# A nanobody against a Paenibacillus carrier domain-containing protein

Target sequence (possibly one domain of the protein): MYDKIVDILCAIKEDQPELRQSLSPATDLNNDIGLDSLQMIQFMLKVEDQLNVAIDYDQFDYEHLESIETFISFLKSCQSQAQPLYEDVKQ

Starting nanobody (VHH): QLQLVESGGGLVQAGGSMRLSCAASGSFPIIYDGWHRQAPGKQRELVAAIMGGIPLYDDSVKGRFTISRDNTKNTVYLQMNSLKVEDTAVYYCARLVRENGEPRTYWGQGTQVTVSS

Predicted structure:
């Protein structure tokens, strides 16, 4: 899951070619990367699509962006409820 | 079905304040609520959005505008302070929902905001 999130971040931040080397599980998604508002929306939508997860936005808050590790834990909690929703309705 | 109805627009002098409201008439899991604006001859641009508990703002409005949501009224607000002439536009609320498992965006009709010098 970590590698997929890194791939998505690097695809969004094309202007930072060295970004991958600076990322770690402790990276703060809110403060350490500099996503603007459109990039944050794009990131969350790409995560849902590429990881096949329906994010529970009623539970989504700043604490989930404090690190990539914390974000992954949140995504795993969403996956148990949202199993293969996007694949079944993609027509 | 989901309908969005904006209200609160009008004429205001520069430096003034205005609050926009967006009442929704349906219920689906919400991905985000947002406000967009379109000035004459320009492309529609995102102004503010709220995803779960996280408000997001365009740099041009940070510190001046505040987005909020009242779930008991199914209503989204945009508080606009320190208004500038360049804030003049038609403001549209948008709601991205999960409908039958698919993301779908609904738009309001728009409300005119005019900031005079």
């Amino acid at each position: 899951m970590y590698d997929k999130i890194v791939d998505i971040l690097c695809a969004i931040k094309e202007d930072q070619p060295e970004l991958r080397q600076s990322l770690s599980p402790a990276t703060d998604l809110n403060n350490d990367i500099g996503l603007d508002s459109l990039q944050m929306i794009q990131f969350m939508l790409k995560v849902e699509d590429q990881l096949n997860v329906a994010i529970d936005y009623d539970q989504f808050d700043y604490e989930h962006l404090e690190s990539i590790e914390t974000f992954i834990s949140f995504l795993k909690s969403c996956q148990s409820q949202a199993q293969p929703l996007y694949e079944d309705v993609k027509q | 079905q989901l309908q969005l109805v904006e209200s609160g627009g009008g004429l205001v002098q520069a430096g003034g304040s205005m609050r926009l409201s967006c009442a929704a008439s349906g219920s689906f899991p919400i991905i985000y609520d947002g406000w967009h604006r379109q000035a004459p001859g320009k492309q529609r641009e995102l102004v503010a959005a709220i995803m779960g508990g996280i408000p997001l703002y365009d740099d041009s409005v940070k510190g001046r505008f505040t987005i909020s949501r009242d779930n008991t009224k199914n209503t989204v607000y945009l508080q606009m302070n320190s208004l500038k002439v360049e804030d003049t536009a038609v403001y549209y609320c948008a709601r991205l929902v999960r409908e039958n498992g698919e993301p779908r965006t609904y738009w309001g009709q728009g409300t005119q905001v005019t900031v005079s010098s």

The site combined helical target residues, including S37, L38, M40, I41, M44, L45, E48, Y57, Y62 and L65, with the loop residues A54, F60 and D61. It was mostly hydrophobic, with acidic side chains at E48 and D61. Both chains are numbered sequentially, without an antibody numbering scheme. Every structure here was predicted, and every binding outcome was inferred from those predictions rather than measured.

In the starting design, CDR2 supplied most of the contacts, through binder M51 and the stretch from G53 to Y57. Binder I31 and Y32 in CDR1, L46 in the framework, and L96 and R98 in CDR3 completed the interface. Each variant was made from the best design so far, the incumbent, and compared with it.

## CDR3 and the CDR2 glycine near target F60

G101L replaced a CDR3 glycine that had no steady contact with the target. By the score, the variant was level with the incumbent, and it was not kept. The leucine rested against target Y86, outside the main site, where an added contact apparently counted for little.

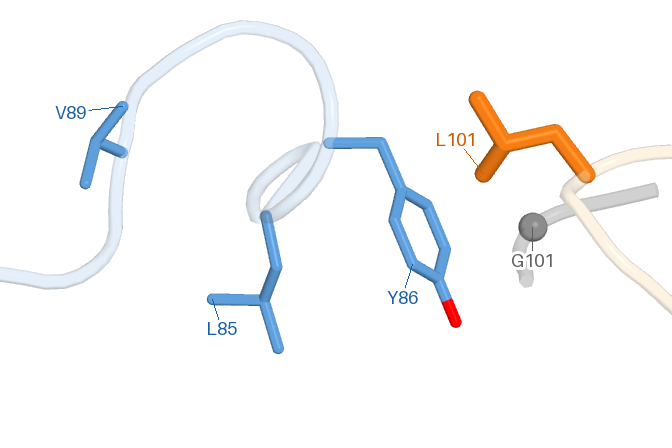
G101L near target L85, Y86 and V89, with the old residue in gray, the new side chain in orange and target residues in blue. These views use one predicted model apiece and draw its polar contacts as dashes; only those that persist from model to model count as bonds in the text.

G52Q changed a CDR2 glycine that only grazed target Y57 and F60. The modelled interaction became far weaker, and the glycine stayed. No bound pose could be predicted with confidence. There may be no room for a side chain here, or the loop may need a backbone conformation that glycine adopts most easily.

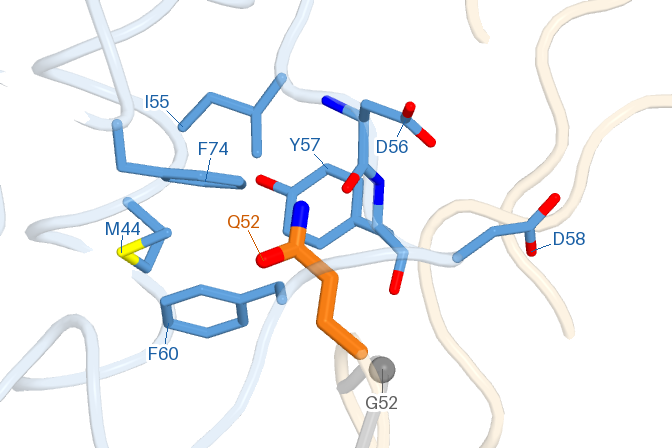
G52Q laid onto the earlier design's pose, among target residues including M44, Y57 and F60.

In CDR3, E102Y replaced a glutamate with no consistent target partner. The result was essentially a tie, leaving the incumbent in place. The tyrosine brushed target L85 and binder M51 gained contact with target F60, but these additions brought no evident benefit.

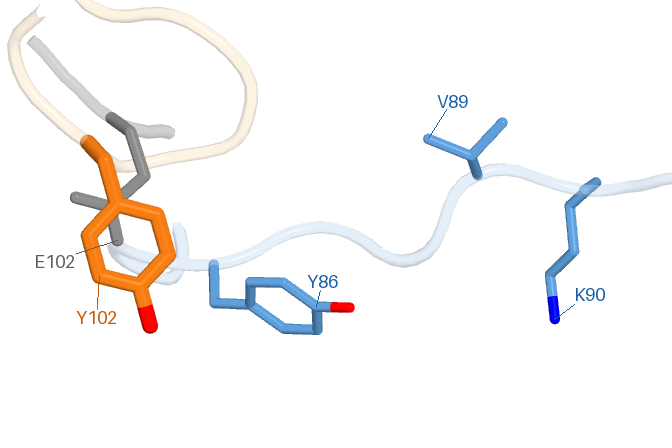
E102Y with target Y86, V89 and K90.

## Contacts with target Y62, Y57 and L45

P55L exchanged the CDR2 proline that lay against target Y62. This variant was superior by the score and became the incumbent. Binder L55 made a backbone hydrogen bond to target Y62, and framework L46 gained contact with target S37. Proline restricts the backbone and lacks an amide hydrogen, so replacing it plausibly let this stretch form the new bond.

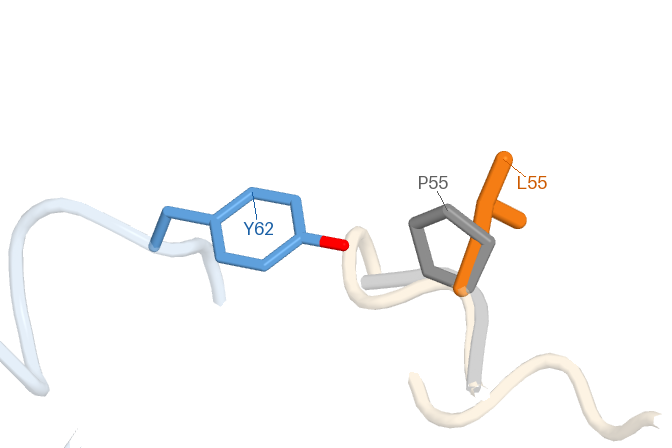
P55L beside target Y62.

I31N/E102A altered the CDR1 isoleucine that leaned on target Y57, together with the free CDR3 glutamate. The pair proved far inferior by the score and was dropped. Binder N31 still met target Y57 and added a hydrogen bond to target E48, but the pose shifted; binder A102 found no partner. A polar residue at 31 may have given up useful hydrophobic burial, although the two mutations were not separated.

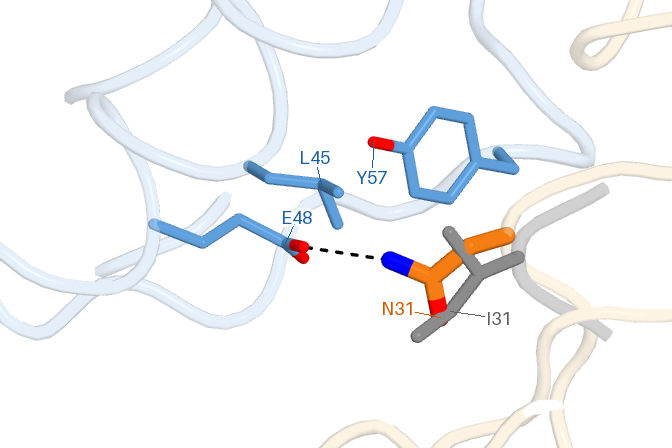
I31N with target L45, E48 and Y57.

L96N put a polar amide in place of the CDR3 leucine packed against target L45. The modelled interaction grew stronger, and L96N was carried forward with P55L. The asparagine only skimmed target L45, while binder I31 now reached that residue and binder M51 reached target F60. Removing the leucine may have let the other loops settle more closely onto the site.

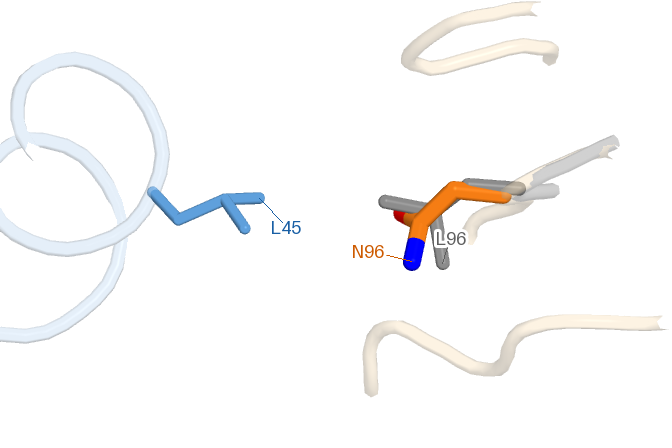
L96N beside target L45.

## The CDR2 stretch from target S37 to L65, and the flanking loops

Y57I changed the binder tyrosine whose backbone formed a hydrogen bond with target S37. Predicted strength was about the same, so the tyrosine was retained. Isoleucine made the same bond, as might be expected for a contact that used the main chain.

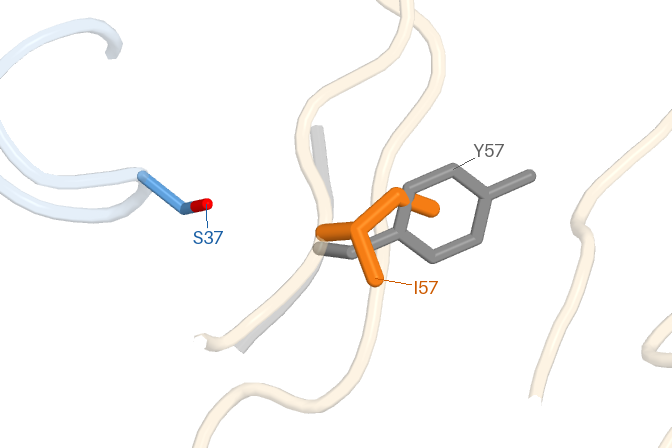
Binder Y57I beside target S37.

L56W/E99V enlarged the CDR2 leucine that sat against target S37, M40 and I41, and replaced a CDR3 glutamate with no steady contact. By the score it was far inferior, and neither mutation was kept. The tryptophan touched target S37 and M40 but missed I41, and the backbone bond from binder Y57 to target S37 disappeared. Binder V99 remained unengaged. The bulky ring was the likelier cause, perhaps by displacing the adjacent backbone, but it was not tested alone.

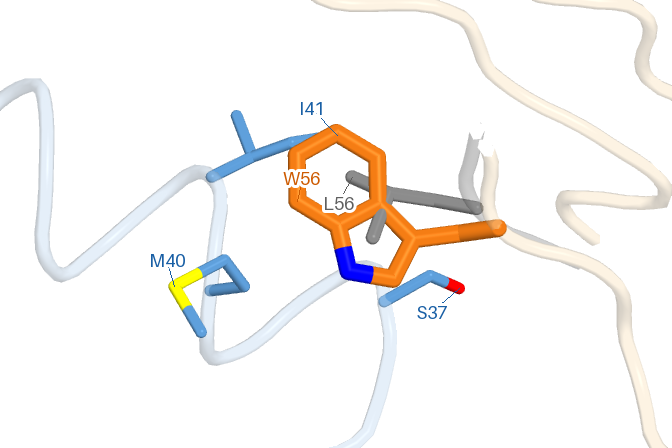
L56W with target S37, M40 and I41.

E102D shortened the unpartnered CDR3 glutamate while preserving its charge. The modelled interaction hardly changed, and the incumbent stood. Aspartate also made no lasting contact, consistent with a position outside the working interface.

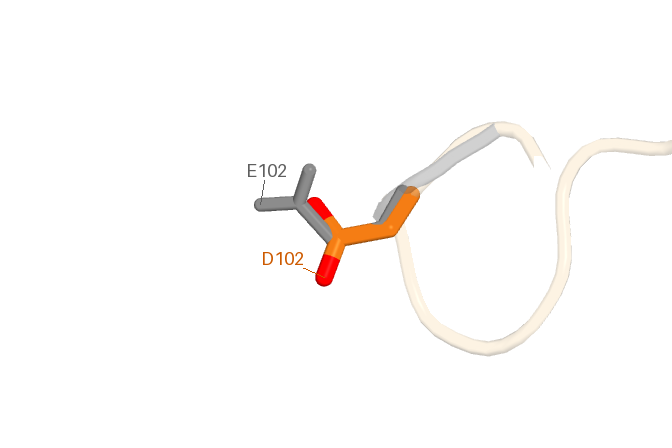
E102D, with no target residue close enough to be drawn.

I54F/L55Y placed two aromatic residues in CDR2. Binder I54 had nestled among target F60, D61, Y62 and L65, and binder L55 had held the backbone bond to target Y62. The variant was inferior by the score and was set aside. Phenylalanine kept the old partners and added target N30, but binder Y55 lost its hold on the target, and binder I31 parted from target L45. The extra bulk may have changed how the loop sat, with either ring potentially responsible.

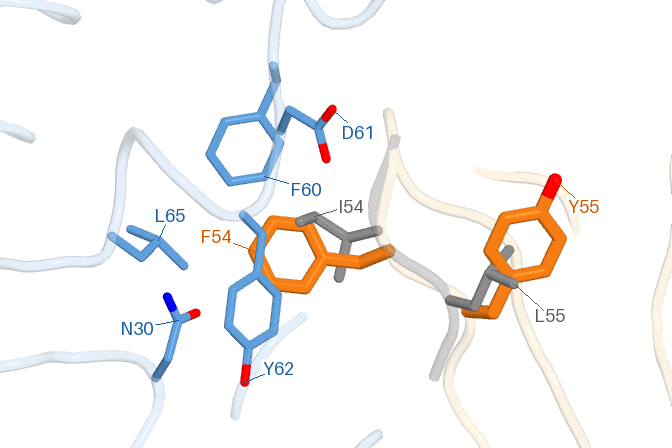
I54F/L55Y with target N30, F60, D61, Y62 and L65.

G53Y/L56K changed the CDR2 glycine that shared a backbone-to-backbone hydrogen bond with target F60, along with the leucine over target S37, M40 and I41. The modelled interaction weakened greatly, and the pair was rejected. Binder Y53 preserved the backbone bond and lay against target F60 and D61. Binder K56 formed hydrogen bonds to target N30, to the backbone of target L35 and, through its own backbone, to target S37. It still packed against target S37 and M40, but no longer I41. The polar bonds may not have repaid that loss and the cost of partly burying a charge, though the tyrosine could also have contributed.

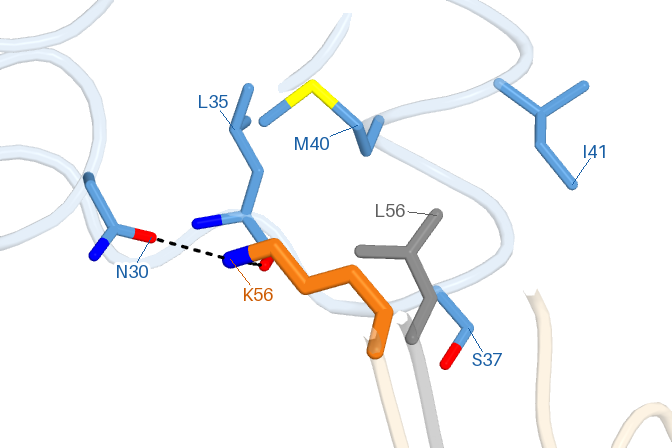
L56K with target N30, L35, S37, M40 and I41.

## CDR1 and CDR2 around target I41

Y32D replaced the CDR1 tyrosine resting on target I41. This single mutation left the design far inferior by the score, so the tyrosine remained. Aspartate still reached target I41, but a small charged group is probably a poor substitute for an aromatic ring against a hydrocarbon side chain.

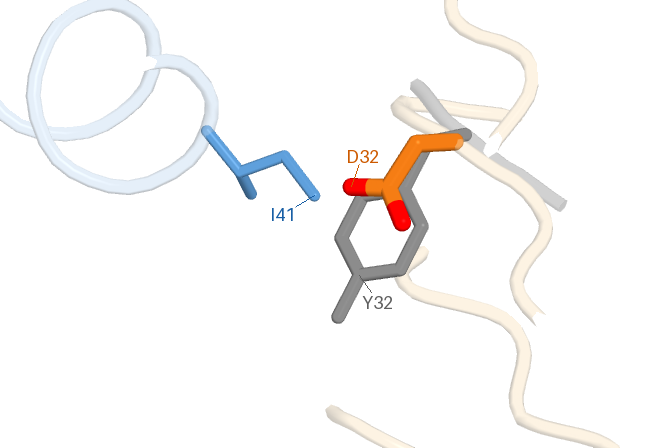
Y32D beside target I41.

G53D/L56F again altered the glycine bonded to target F60 and the leucine covering target S37, M40 and I41. A much weaker modelled interaction followed, and the incumbent was unchanged. Binder D53 kept the backbone bond but brought its negative charge close to target D61. Binder F56 met target S37 and M40 and, like tryptophan and lysine before it, missed I41. Charge repulsion, poorer packing or both could explain the result.

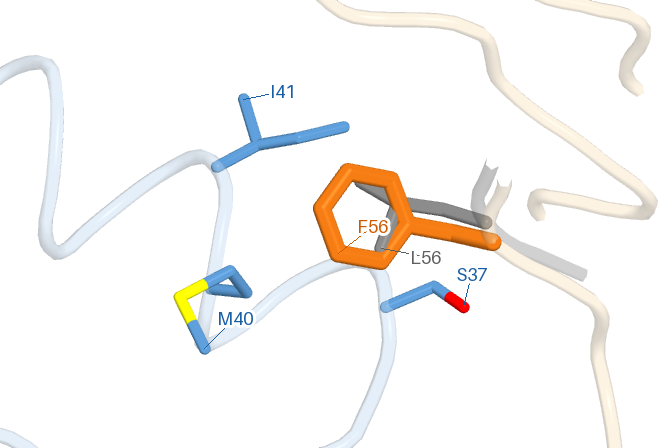
L56F with target S37, M40 and I41.

M51L swapped the CDR2 methionine lying among target I41, M44, Y57 and F60. The two designs were comparable by the score, and methionine was kept. Leucine reached the same residues, suggesting that either hydrophobic side chain could fill the space.

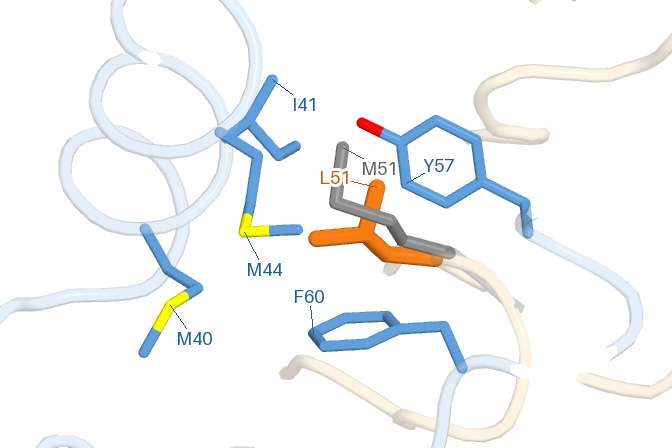
M51L with target M40, I41, M44, Y57 and F60.

## CDR2 around target F60, and CDR3

I54V/G101H trimmed the CDR2 isoleucine that contacted target F60, D61, Y62 and L65, and gave the uninvolved CDR3 glycine a side chain. The modelled interaction strengthened, and both mutations entered the incumbent. Valine kept all of isoleucine's partners, while histidine made no steady contact. The contacts did not explain the gain, and neither mutation could be credited alone.

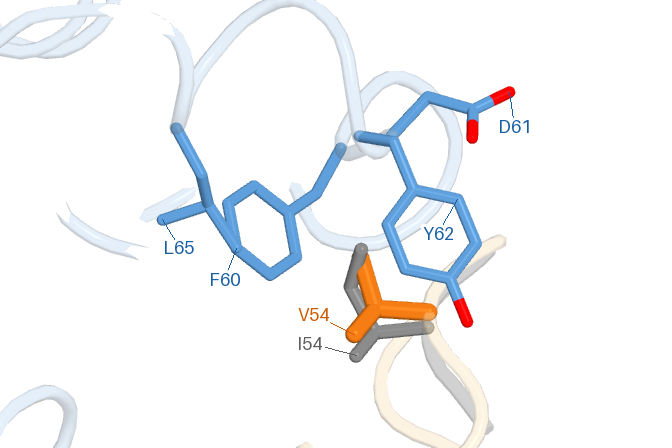
I54V with target F60, D61, Y62 and L65.

V54M lengthened the valine now seated against target F60, D61, Y62 and L65. It came out inferior by the score, and valine stayed. Methionine gained target M40 and lost target D61 while keeping the rest. A compact, branched side chain may fit this spot better than a long, flexible one.

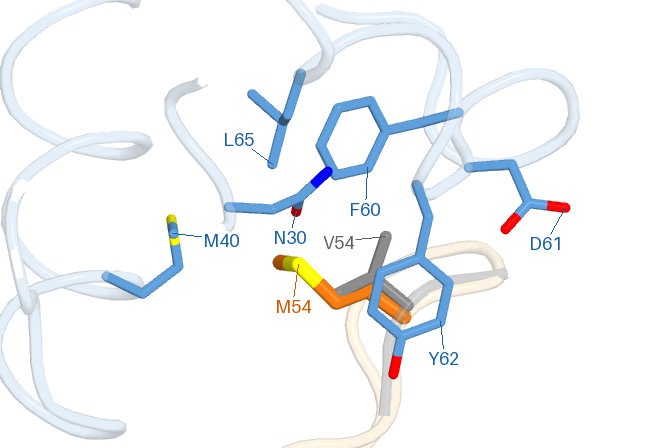
V54M among target residues including M40, F60, D61, Y62 and L65.

M51L was tried on the updated incumbent, where the methionine still touched target I41, M44, Y57 and F60. The modelled interaction held about steady, and the mutation was not adopted. This time leucine lost contact with target I41, apparently at little cost.

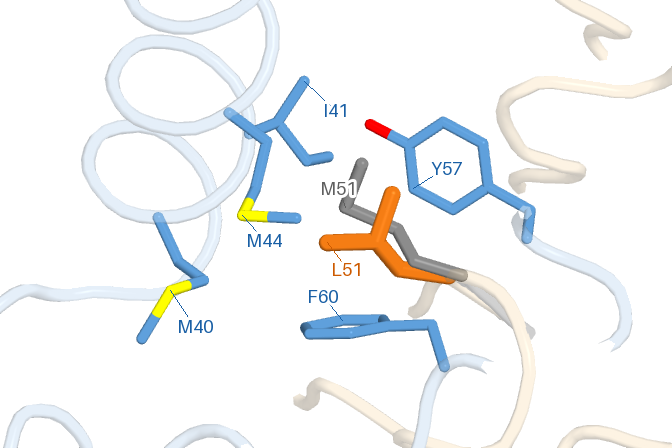
M51L in the updated background, with target M40, I41, M44, Y57 and F60.

G52V put a small branched side chain on the CDR2 glycine that lightly touched target Y57 and F60. The variant was far inferior by the score and was discarded. As with glutamine, no reliable pose emerged. That both a polar and a hydrophobic replacement had this effect pointed to a constraint of space or backbone shape.

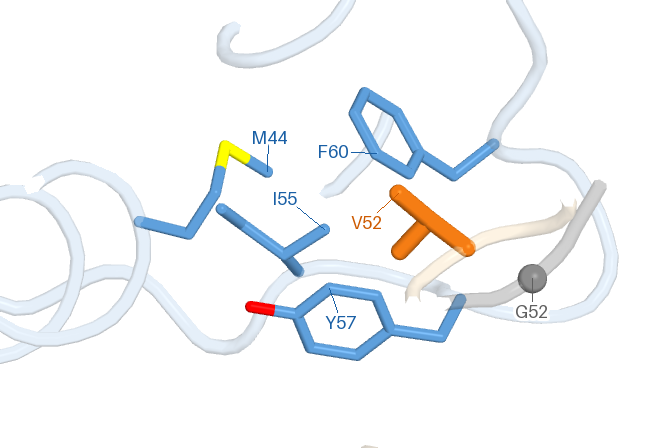
G52V laid onto the earlier design's pose, with target M44, I55, Y57 and F60.

## The whole interface

The best design overall carried I54V/P55L/L96N/G101H. It was far superior to the start by the score, and its interface was predicted with confidence.

Final nanobody: QLQLVESGGGLVQAGGSMRLSCAASGSFPIIYDGWHRQAPGKQRELVAAIMGGVLLYDDSVKGRFTISRDNTKNTVYLQMNSLKVEDTAVYYCARNVRENHEPRTYWGQGTQVTVSS

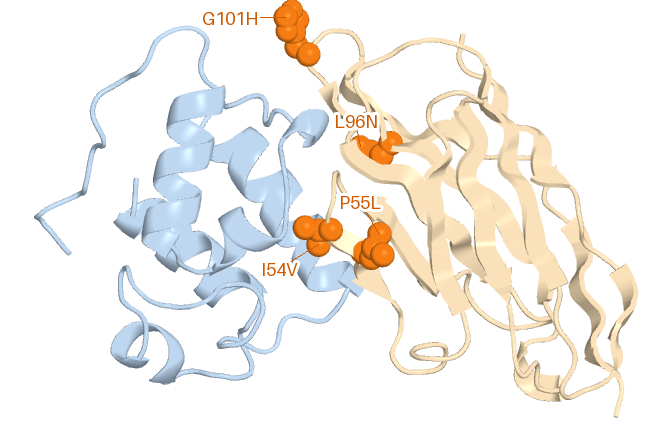
The whole final complex, with the target in pale blue, the binder in pale orange and side chains that differ from the start as orange spheres.

The predictions favored a binder whose CDR2 combined moderately sized hydrophobic side chains with backbone hydrogen bonds. Methionine or leucine at binder position 51 covered target M44, Y57 and F60. A compact branched residue at 54, valine in the best design, met target F60, D61, Y62 and L65, and leucine at 56 spanned target S37, M40 and I41. The backbones of binder positions 53, 55 and 57 bonded to target F60, Y62 and S37, respectively. Leucine was preferred to proline at 55, whereas 57 accepted tyrosine or isoleucine.

Around that core, the favored design kept binder I31 on target L45 and Y57, binder Y32 on target I41, and framework L46 on target S37 and L38. Binder R98 formed a salt bridge with target E48 and touched target A54, though neither it nor L46 was varied. Asparagine was preferred to leucine at binder position 96, while single mutations at 101 and 102 made little difference.

The predictions argued most clearly against replacing binder G52 or putting aspartate at 32, and also against methionine at 54. With less certainty, because the mutations came in pairs, they disfavored asparagine at 31, tyrosine or aspartate at 53, aromatic residues at 54 and 55 together, and an aromatic or positively charged side chain at 56 that gave up contact with target I41.